# Redesigning an antibody Fv against a DUF4326 protein

The target is a DUF4326 domain-containing protein from Actinomycetes.

Target sequence: MTGEARTPRRVRVTWRHKGGRQPSGVVYVGRPTRWGNPYPVQTYGLNEALRRFREHLRARPDLVADAREVLTGYDLACYCPEGQPCHADEWLTLLNTSQVG

Starting Fv, numbered sequentially along each chain: VH: QVQLVQSGAEVKETGESLNISCKVSGNSNPFFFISWVRQMPGNGLEWMGRIMPLDSYANYRPSFQGHVTISADKSTSTAYLQWRSLKASDTAMYYCARMPLYVEEDDDDDDDFDIWGQGTMVTVSS VL: EIVMTQSPLTLPVTPGAPASISCRSSQSDLDDYESLRLDWYLQKPGQSPQLLIYLISERDSGVPDRFSGSGSGTDFTLKISRVEAEDVGVYYCMQNGEHVDFGQGTRLEIK

Modelled complex:
């Protein structure tokens, strides 16, 4: 228990900085990580890409279990424009809710 | 300072197994990728695949899928490239490289470079 | 997987002369939210590859300003305004996305 718990949030990132350290408390969840949406918005459009991503998560309880171990408690970084729904929101919804399987 | 140190050169025969390693030192952040890159004699660079040691998830160029295994031990920050049965065509220089995720950071970060290992020469005789 | 095609494959240059290396990708768009992650590497004889240019046109720390990158869409160029002896080696363009894809390499040689 920390004295100041906060809800993890989505963080937008760019490729302007070269490699090396990521900031503490932030994990990148876009492609090519295993947490990325395998359905590109360019190909499917935003709504369909997200619908397919939700199905992907439902079909992969093993992936979700691994994500709970690795990602819980971290802010999730992606390239998605602020204000645009993205797959990181789906991860945050899953990881930030109470422990209902 | 981040360094990638690879295991030493190998001279093997066709059919033997091999495991070569890439140890990452000086890196405190567990969220990084290690790629393996092959360079056959007199040829260019070929990306073979990558792994994030934290979750041990590897993805491969399709032509290498099933021919090699990429793995990691997150407790030692070490990535591995493994063959069950070497072929003469596996004779090559093998590099590991940290190709980290780019996030917005201050300009005073010392990690401005992708970091490459020194290479591991593998020679497989028939 | 993206095919990266470099030209020329061998580039003999007189010292002090300019050099230009072309890289063409088989696809113009890698991500709905990000520019093409196109980098240039130099591998000097007997050494590991080293980063020169990232994100098409950004010089890596310590890279001389005689190196410049440009391009858009599927067509990218590395230029050296005045070639020096230490520039000898093989130059690769590289795209980083779902897979990492290198060009075939361009061997820069001094005439």
């Amino acid at each position: 228990m920390t004295g100041e718990a906060r809800t993890p949030r989505r963080v937008r990132v760019t490729w302007r900085h070269k490699g090396g350290r990521q900031p503490s408390g932030v994990v990148y969840v876009g492609r090519p990580t295993r947490w990325g949406n395998p359905y590109p918005v360019q190909t499917y459009g935003l709504n369909e890409a997200l619908r397919r991503f939700r199905e992907h998560l439902r079909a992969r309880p093993d992936l979700v279990a691994d994500a709970r171990e690795v990602l819980t408690g971290y802010d999730l970084a992606c390239y998605c424009p602020e204000g645009q729904p993205c797959h990181a929101d789906e991860w945050l919804t899953l990881l930030n809710t109470s422990q209902v399987g | 300072q981040v360094q990638l140190v690879q295991s030493g050169a190998e001279v093997k025969e066709t059919g033997e197994s091999l495991n070569i390693s890439c140890k990452v030192s000086g890196n405190s952040n567990p969220f990084f990728f290690i790629s393996w890159v092959r360079q056959m004699p007199g040829n260019g660079l070929e990306w073979m695949g990558r792994i994030m040691p934290l979750d041990s998830y590897a993805n491969y160029r399709p032509s290498f899928q099933g021919h090699v295994t990429i793995s990691a031990d997150k407790s030692t920050s070490t990535a591995y490239l493994q063959w069950r049965s070497l072929k003469a065509s596996d004779t090559a220089m093998y590099y590991c490289a940290r190709m980290p995720l780019y996030v917005e950071e201050d300009d005073d970060d010392d990690d401005d470079f992708d970091i490459w290992g020194q290479g591991t020469m593998v020679t497989v005789s028939s | 997987e993206i095919v990266m095609t470099q030209s020329p494959l061998t580039l003999p240059v007189t010292p002090g002369a300019p050099a230009s290396i072309s890289c063409r990708s088989s696809q113009s768009d890698l991500d709905d939210y990000e520019s093409l992650r196109l980098d240039w590497y130099l591998q000097k004889p007997g050494q590991s590859p080293q980063l020169l240019i990232y994100l098409i046109s950004e010089r890596d720390s310590g890279v001389p300003d005689r190196f410049s990158g440009s391009g858009s869409g599927t067509d990218f160029t590395l230029k050296i305004s005045r070639v020096e002896a230490e520039d000898v080696g093989v130059y690769y363009c590289m795209q980083n996305g779902e897979h990492v894809d290198f060009g075939q390499g361009t061997r820069l040689e001094i005439k």

All structures here are computer models, and all binding outcomes are predictions rather than measurements.

## Light Y33H and light Y54R

Problem: Can I order this mutant without expecting to lose binding?

Solution: Yes, predicted binding holds steady. In CDR-L1, Y33 rests on target Y79, C80 and P81, while histidine keeps Y79 and hydrogen-bonds to W15. Framework position 54 moves from target K18 to H17, and light D60 loses its salt bridge to K18. The trades may cancel, and the starting design remains the baseline.

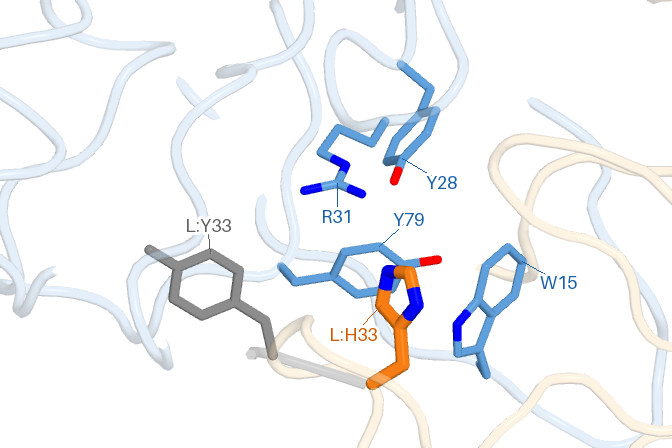
Light Y33H near target W15, Y28, R31 and Y79, with the old binder overlaid on the new pose (old side chain gray, new orange, target blue). The close-ups each come from a single predicted structure, whose polar contacts are dashed; the text follows the consensus of the predictions, so the two can differ.

## Heavy R50N and heavy D111I

Problem: Is this mutant a predicted gain, loss or neutral for binding?

Solution: Loss. R50 in CDR-H2 lies against target P32, and D111 in CDR-H3 grazes K18 and R21. Shortening one and making the other hydrophobic leaves no reliable pose, so the cause is unclear.

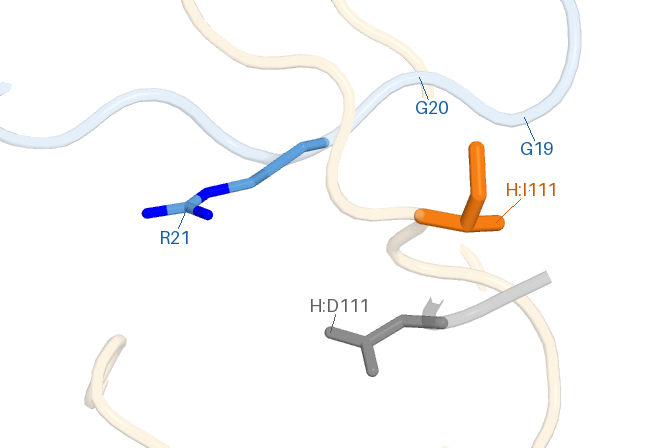
Heavy D111I with target G19, G20 and R21.

## Heavy D107N and light L55K

Problem: With these changes, would predicted binding get stronger?

Solution: No, it stays about the same. Position 107 in CDR-H3 goes from no stable contact to brushing target R21. In CDR-L2, lysine covers target W15 as leucine does and adds a hydrogen bond to its backbone, without evident benefit.

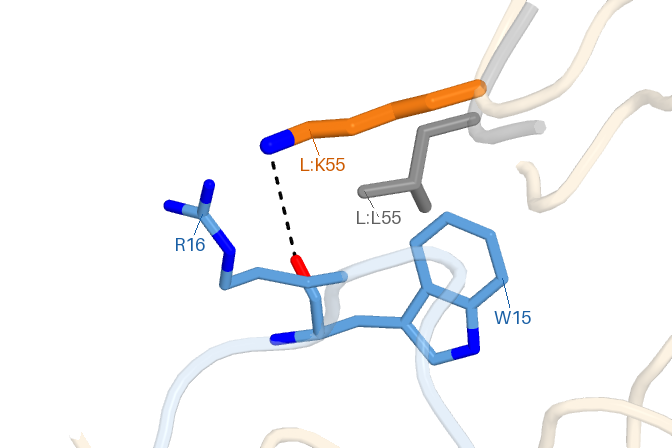
Light L55K with target W15 and R16.

## Heavy F33I and heavy D111E

Problem: Does this mutant lose predicted affinity?

Solution: Yes, it does. F33 in CDR-H1 covers target P32 and T33, which may favor a flat ring. However, both mutants that alter the peripheral D111 lack a trustworthy pose, so either change could be responsible.

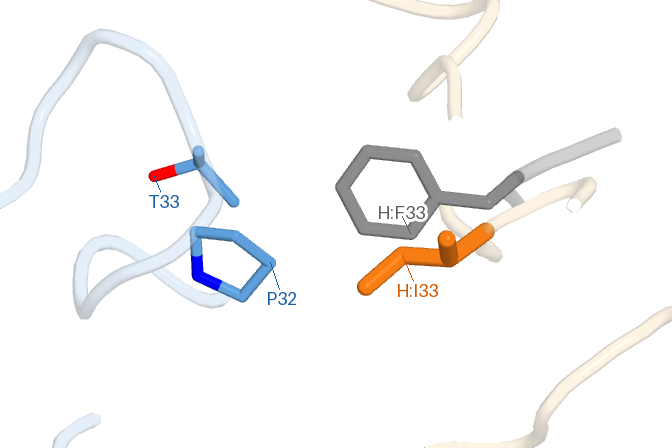
Heavy F33I with target P32 and T33.

## Heavy N29S and heavy Y102A

Problem: How does this mutant fare against the baseline in the model?

Solution: About equally. Serine in CDR-H1 gives up N29's hydrogen bond to the target Q22 backbone. In CDR-H3, Y102 touches target W15, while alanine meets Y28 and Y79 instead, perhaps compensating.

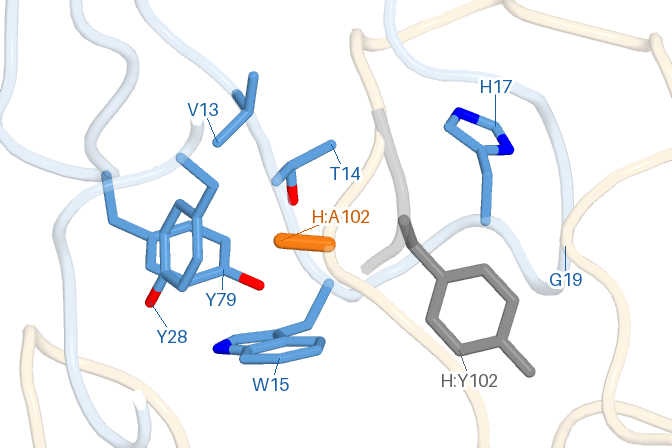
Heavy Y102A with target W15, Y28, Y79 and neighbors.

## Heavy D55Y and light L55A

Problem: Can I order this mutant and expect binding to hold?

Solution: No, predicted binding drops. Heavy D55 in CDR-H2 skims target R34, W35 and V70, and light L55 leans on W15. Losing a charge near arginine or trimming the leucine could hurt, but the pose is too uncertain to tell.

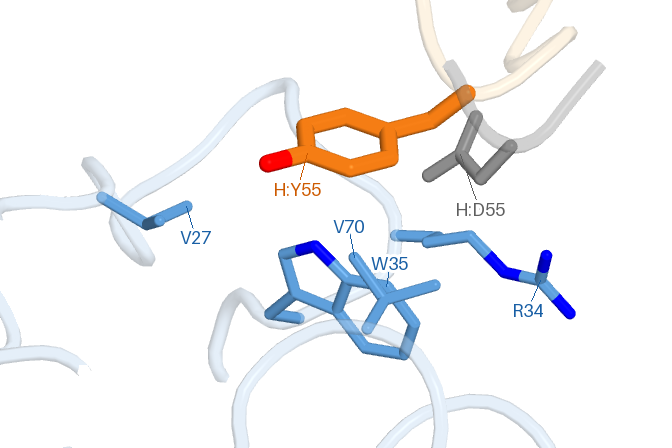
Heavy D55Y with target V27, R34, W35 and V70.

## Heavy F113S and light E34R

Problem: Is the predicted effect a gain, a loss or neutral?

Solution: A large gain. F113 in CDR-H3 has no stable target contact, and serine only grazes K18. In CDR-L1, light E34 touches target W15 and Y79, while arginine keeps just Y79.

Two salt bridges appear elsewhere: heavy D55 to target R34, and light D31 to target R31. The changes may help indirectly by settling the loops, though neither is tested alone. Both enter the baseline.

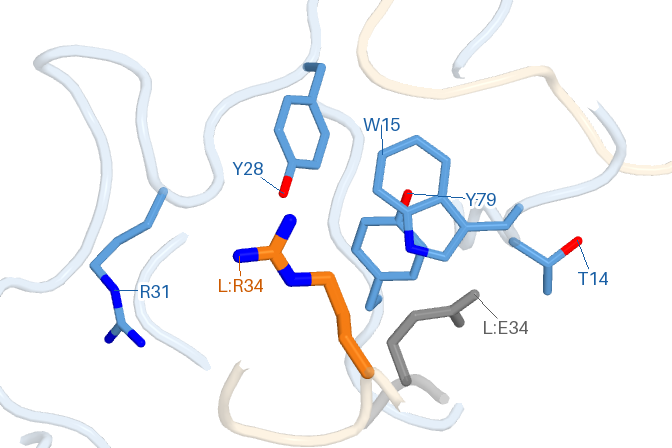
Light E34R with target W15, R31, Y79 and neighbors.

## Heavy F31E and heavy Y57T

Problem: Would these changes strengthen modeled binding?

Solution: Yes, greatly. F31 in CDR-H1 contacts target Q22, V27, V70 and Y74. Glutamate keeps V27 and Y74 and hydrogen-bonds to the G25 backbone, suggesting that this spot welcomes a polar group. In CDR-H2, Y57 lies on target T33 and R34, while threonine only brushes R34.

The pose shifts, bringing heavy N29 to target S24 and heavy F32 to Q22 and P23. Both changes carry forward.

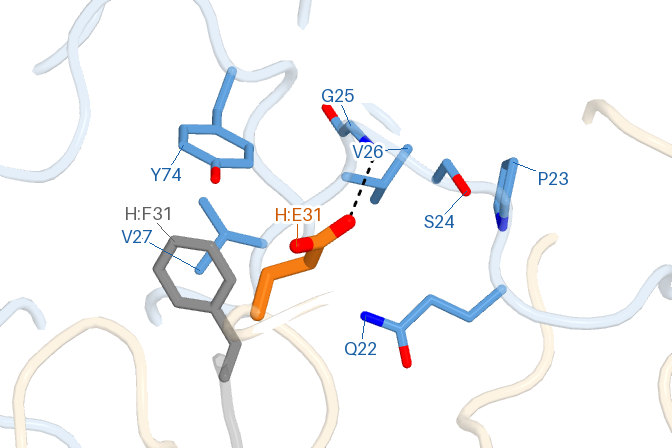
Heavy F31E with target Q22 through V27 and Y74.

## Heavy E31N, heavy L54F and light S35P

Problem: Does this mutant give up predicted affinity?

Solution: No, it gains affinity. Heavy N31 hydrogen-bonds to the backbone of target V26 and Y28 rather than G25. An amide can both donate and accept hydrogen bonds, which suits a strand's backbone. F54 in CDR-H2 puts a larger hydrophobic surface on leucine's partners, target V27, V70 and Y74. Light position 35 in CDR-L1 moves from target W15 to Y79.

The pose shifts again, and all three changes join the baseline with the credit shared.

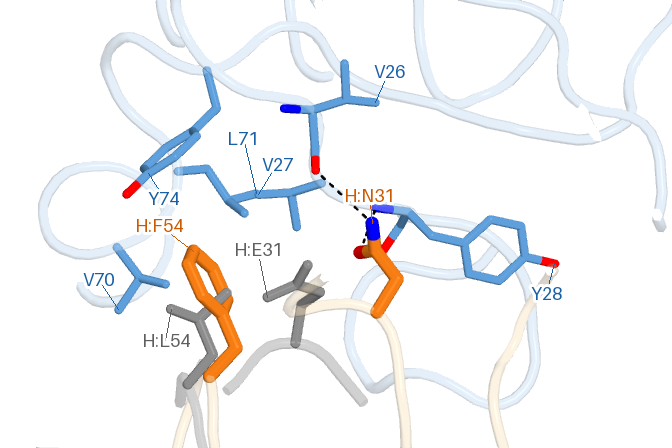
Heavy E31N and L54F with target V26, V27, Y28, V70 and Y74, the old binder overlaid on the new pose.

## Heavy S28N and heavy F54Y

Problem: How does predicted binding compare with the baseline?

Solution: It is far worse. Position 28 in CDR-H1 loses a faint touch on target R21. Tyrosine at 54 keeps only target V70, and the shifted pose breaks heavy N31's hydrogen bonds to the strand. The added hydroxyl may fit this hydrophobic patch poorly.

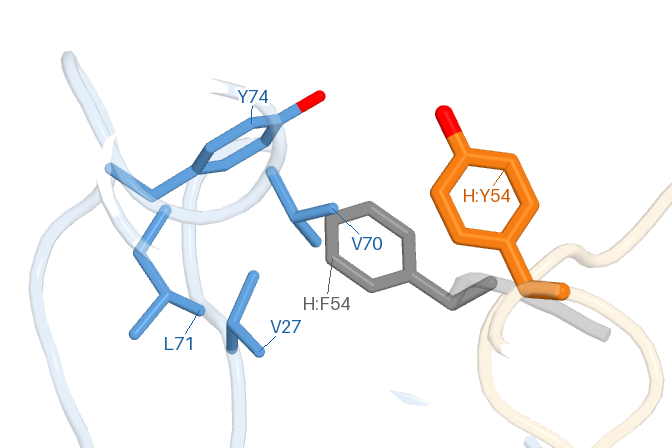
Heavy F54Y with target V27, V70, L71 and Y74.

## Heavy D106Y and light L55Q

Problem: Can I order this mutant without a predicted binding penalty?

Solution: No, binding is expected to fall sharply. D106 in CDR-H3 has no stable partner, whereas tyrosine reaches target P23, V26 and D75. Light Q55 still touches target W15. But the pose moves, separating heavy P100 from W15 and heavy L101 from T33, so the new contacts may come at the expense of better ones.

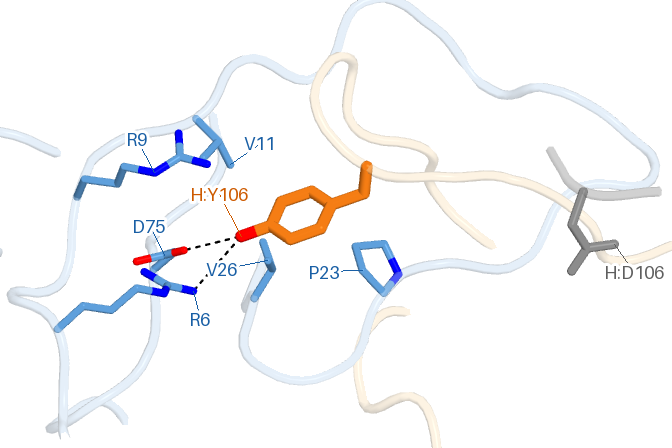
Heavy D106Y near target P23, V26 and D75, with the old binder overlaid on the new pose.

## Heavy F54I and light Y54Q

Problem: Does the model call this mutant a gain, a loss or neutral?

Solution: A large loss. Isoleucine keeps only target V27, perhaps because its branched shape cannot span the patch as leucine and phenylalanine do. Light Y54 now rests on target W15 and hydrogen-bonds to R16, and glutamine does neither.

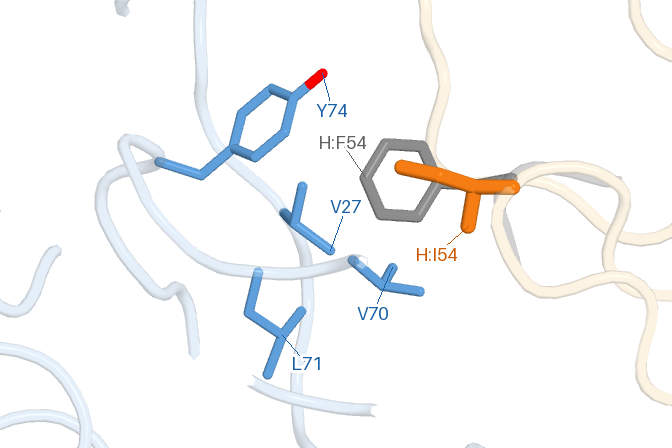
Heavy F54I with target V27, V70, L71 and Y74.

## Heavy S28D and light D32Q

Problem: If the binder carried these changes, would predicted binding tighten?

Solution: No, it would weaken. Heavy D28 gains a salt bridge to target R21. But light D32 in CDR-L1 pairs with target R31 and hydrogen-bonds to the V41 and Q42 backbone, while neutral glutamine merely touches V41. Light R34 also ends up near target R31, where the like charges may repel.

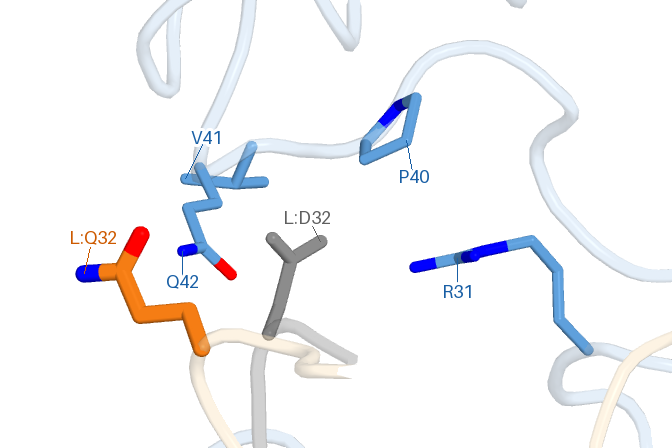
Light D32Q with target R31, P40, V41 and Q42.

## Heavy P100A, light D32E and light R37L

Problem: Is predicted affinity lost in this mutant?

Solution: Yes, by a wide margin. Heavy P100 in CDR-H3 and light R37 in CDR-L1 both contact target W15, and neither replacement does. Light E32 keeps its charge yet loses the salt bridge and hydrogen bonds as the pose shifts. Together with D32Q, this suggests that aspartate's short reach matters.

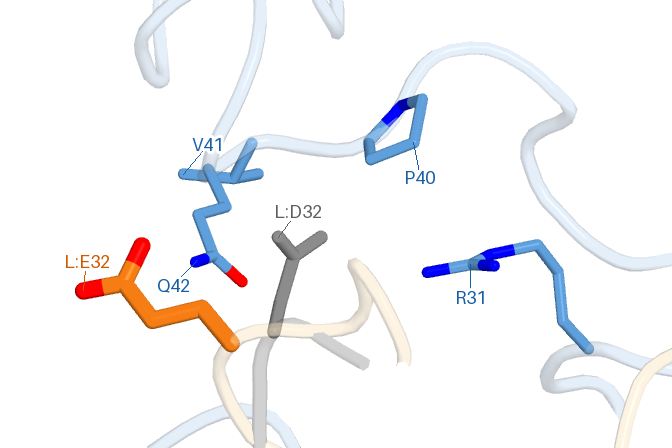
Light D32E with target R31, P40, V41 and Q42.

## Heavy Y102R, light Y33L and light Y54V

Problem: How does this mutant fare in the prediction?

Solution: Far worse than the baseline. Heavy Y102 spans target V13, W15 and H17, while arginine keeps only W15. Light L33 retains P81 but loses Y79, C80 and a hydrogen bond to Q84. Light V54 loses touch with the target.

Each position tolerated a different replacement in the starting design, so the cost may reflect these particular side chains, their combination or the newer pose.

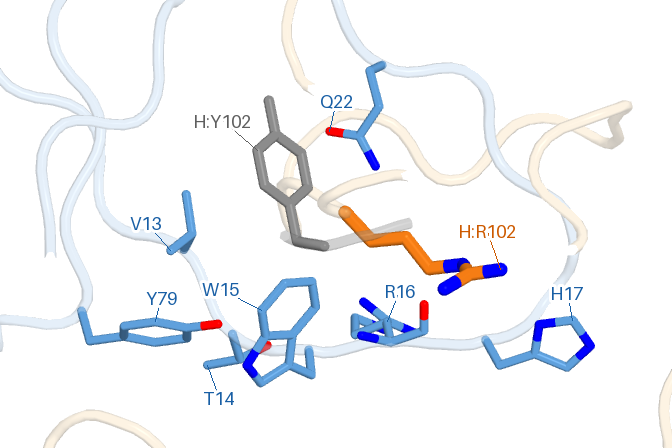
Heavy Y102R with target V13, W15, H17 and neighbors.

## Light L30Q and light E98H

Problem: Can I order this mutant and expect to keep binding strength?

Solution: No, predicted binding declines. Position 30 in CDR-L1 goes from grazing target Q42 to bonding with it through the backbone. In CDR-L3, however, histidine loses E98's salt bridge to target R31 and its contact with P32, which probably outweighs the new bond.

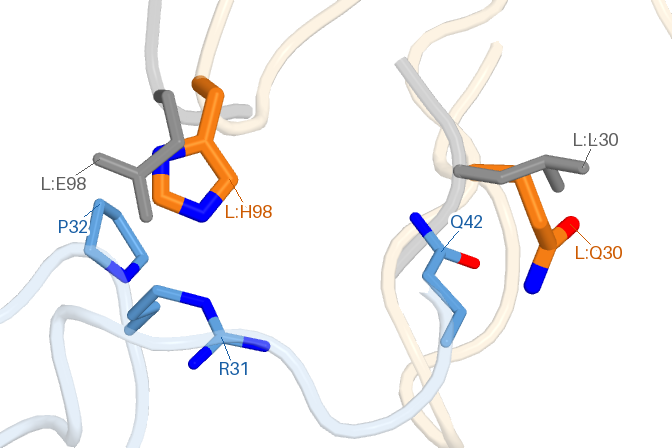
Light E98H and L30Q with target R31, P32 and Q42.

## Heavy E104D and light P35Y

Problem: Gain, loss or neutral for modeled binding?

Solution: A large loss. Either acid at position 104 in CDR-H3 only skims the target near R21. Light Y35 leaves target Y79 for W15, while heavy P100 loses its W15 contact and heavy V103 its backbone bond there. The bulky ring may crowd CDR-H3.

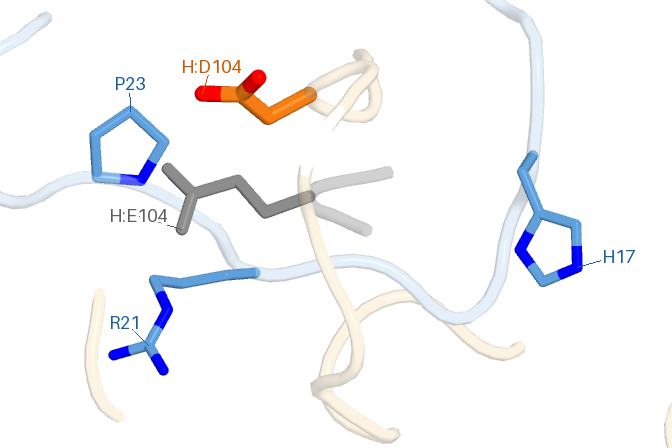
Heavy E104D with target H17, R21 and P23.

## What this target wants from a binder

The best design carries heavy F31N, L54F, Y57T and F113S with light E34R and S35P. It is predicted to bind far better than the start, with a confidently modeled interface.

Final sequence: VH: QVQLVQSGAEVKETGESLNISCKVSGNSNPNFFISWVRQMPGNGLEWMGRIMPFDSTANYRPSFQGHVTISADKSTSTAYLQWRSLKASDTAMYYCARMPLYVEEDDDDDDDSDIWGQGTMVTVSS VL: EIVMTQSPLTLPVTPGAPASISCRSSQSDLDDYRPLRLDWYLQKPGQSPQLLIYLISERDSGVPDRFSGSGSGTDFTLKISRVEAEDVGVYYCMQNGEHVDFGQGTRLEIK

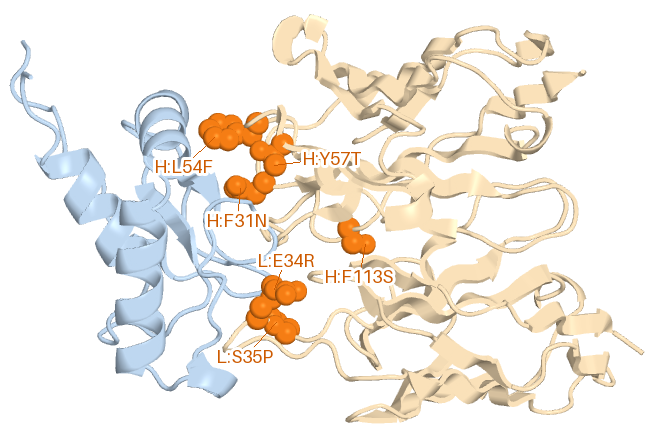
The final complex, with the target pale blue, the binder pale orange and changed side chains as orange spheres.

The predictions favor surrounding target W15 with heavy P100, Y102 and V103 and light R37, Y54 and L55, while CDR-H3 pairs its backbone with target W15 and H17. Target R31 favors acids at light 31, 32 and 98, particularly aspartate at 32.

Target V27, V70 and Y74 suit phenylalanine at heavy 54, beside an asparagine at heavy 31 that bonds to the strand. Aromatic rings at heavy 33 and light 33 cover target P32 and T33, and Y79 through P81, respectively.

Most changes are tested in combination, so individual preferences remain inferences. Still, the models argue against tyrosine or isoleucine at heavy 54, tyrosine at light 35, removing the acids around target R31, and gaining peripheral contacts at the cost of the grip on W15.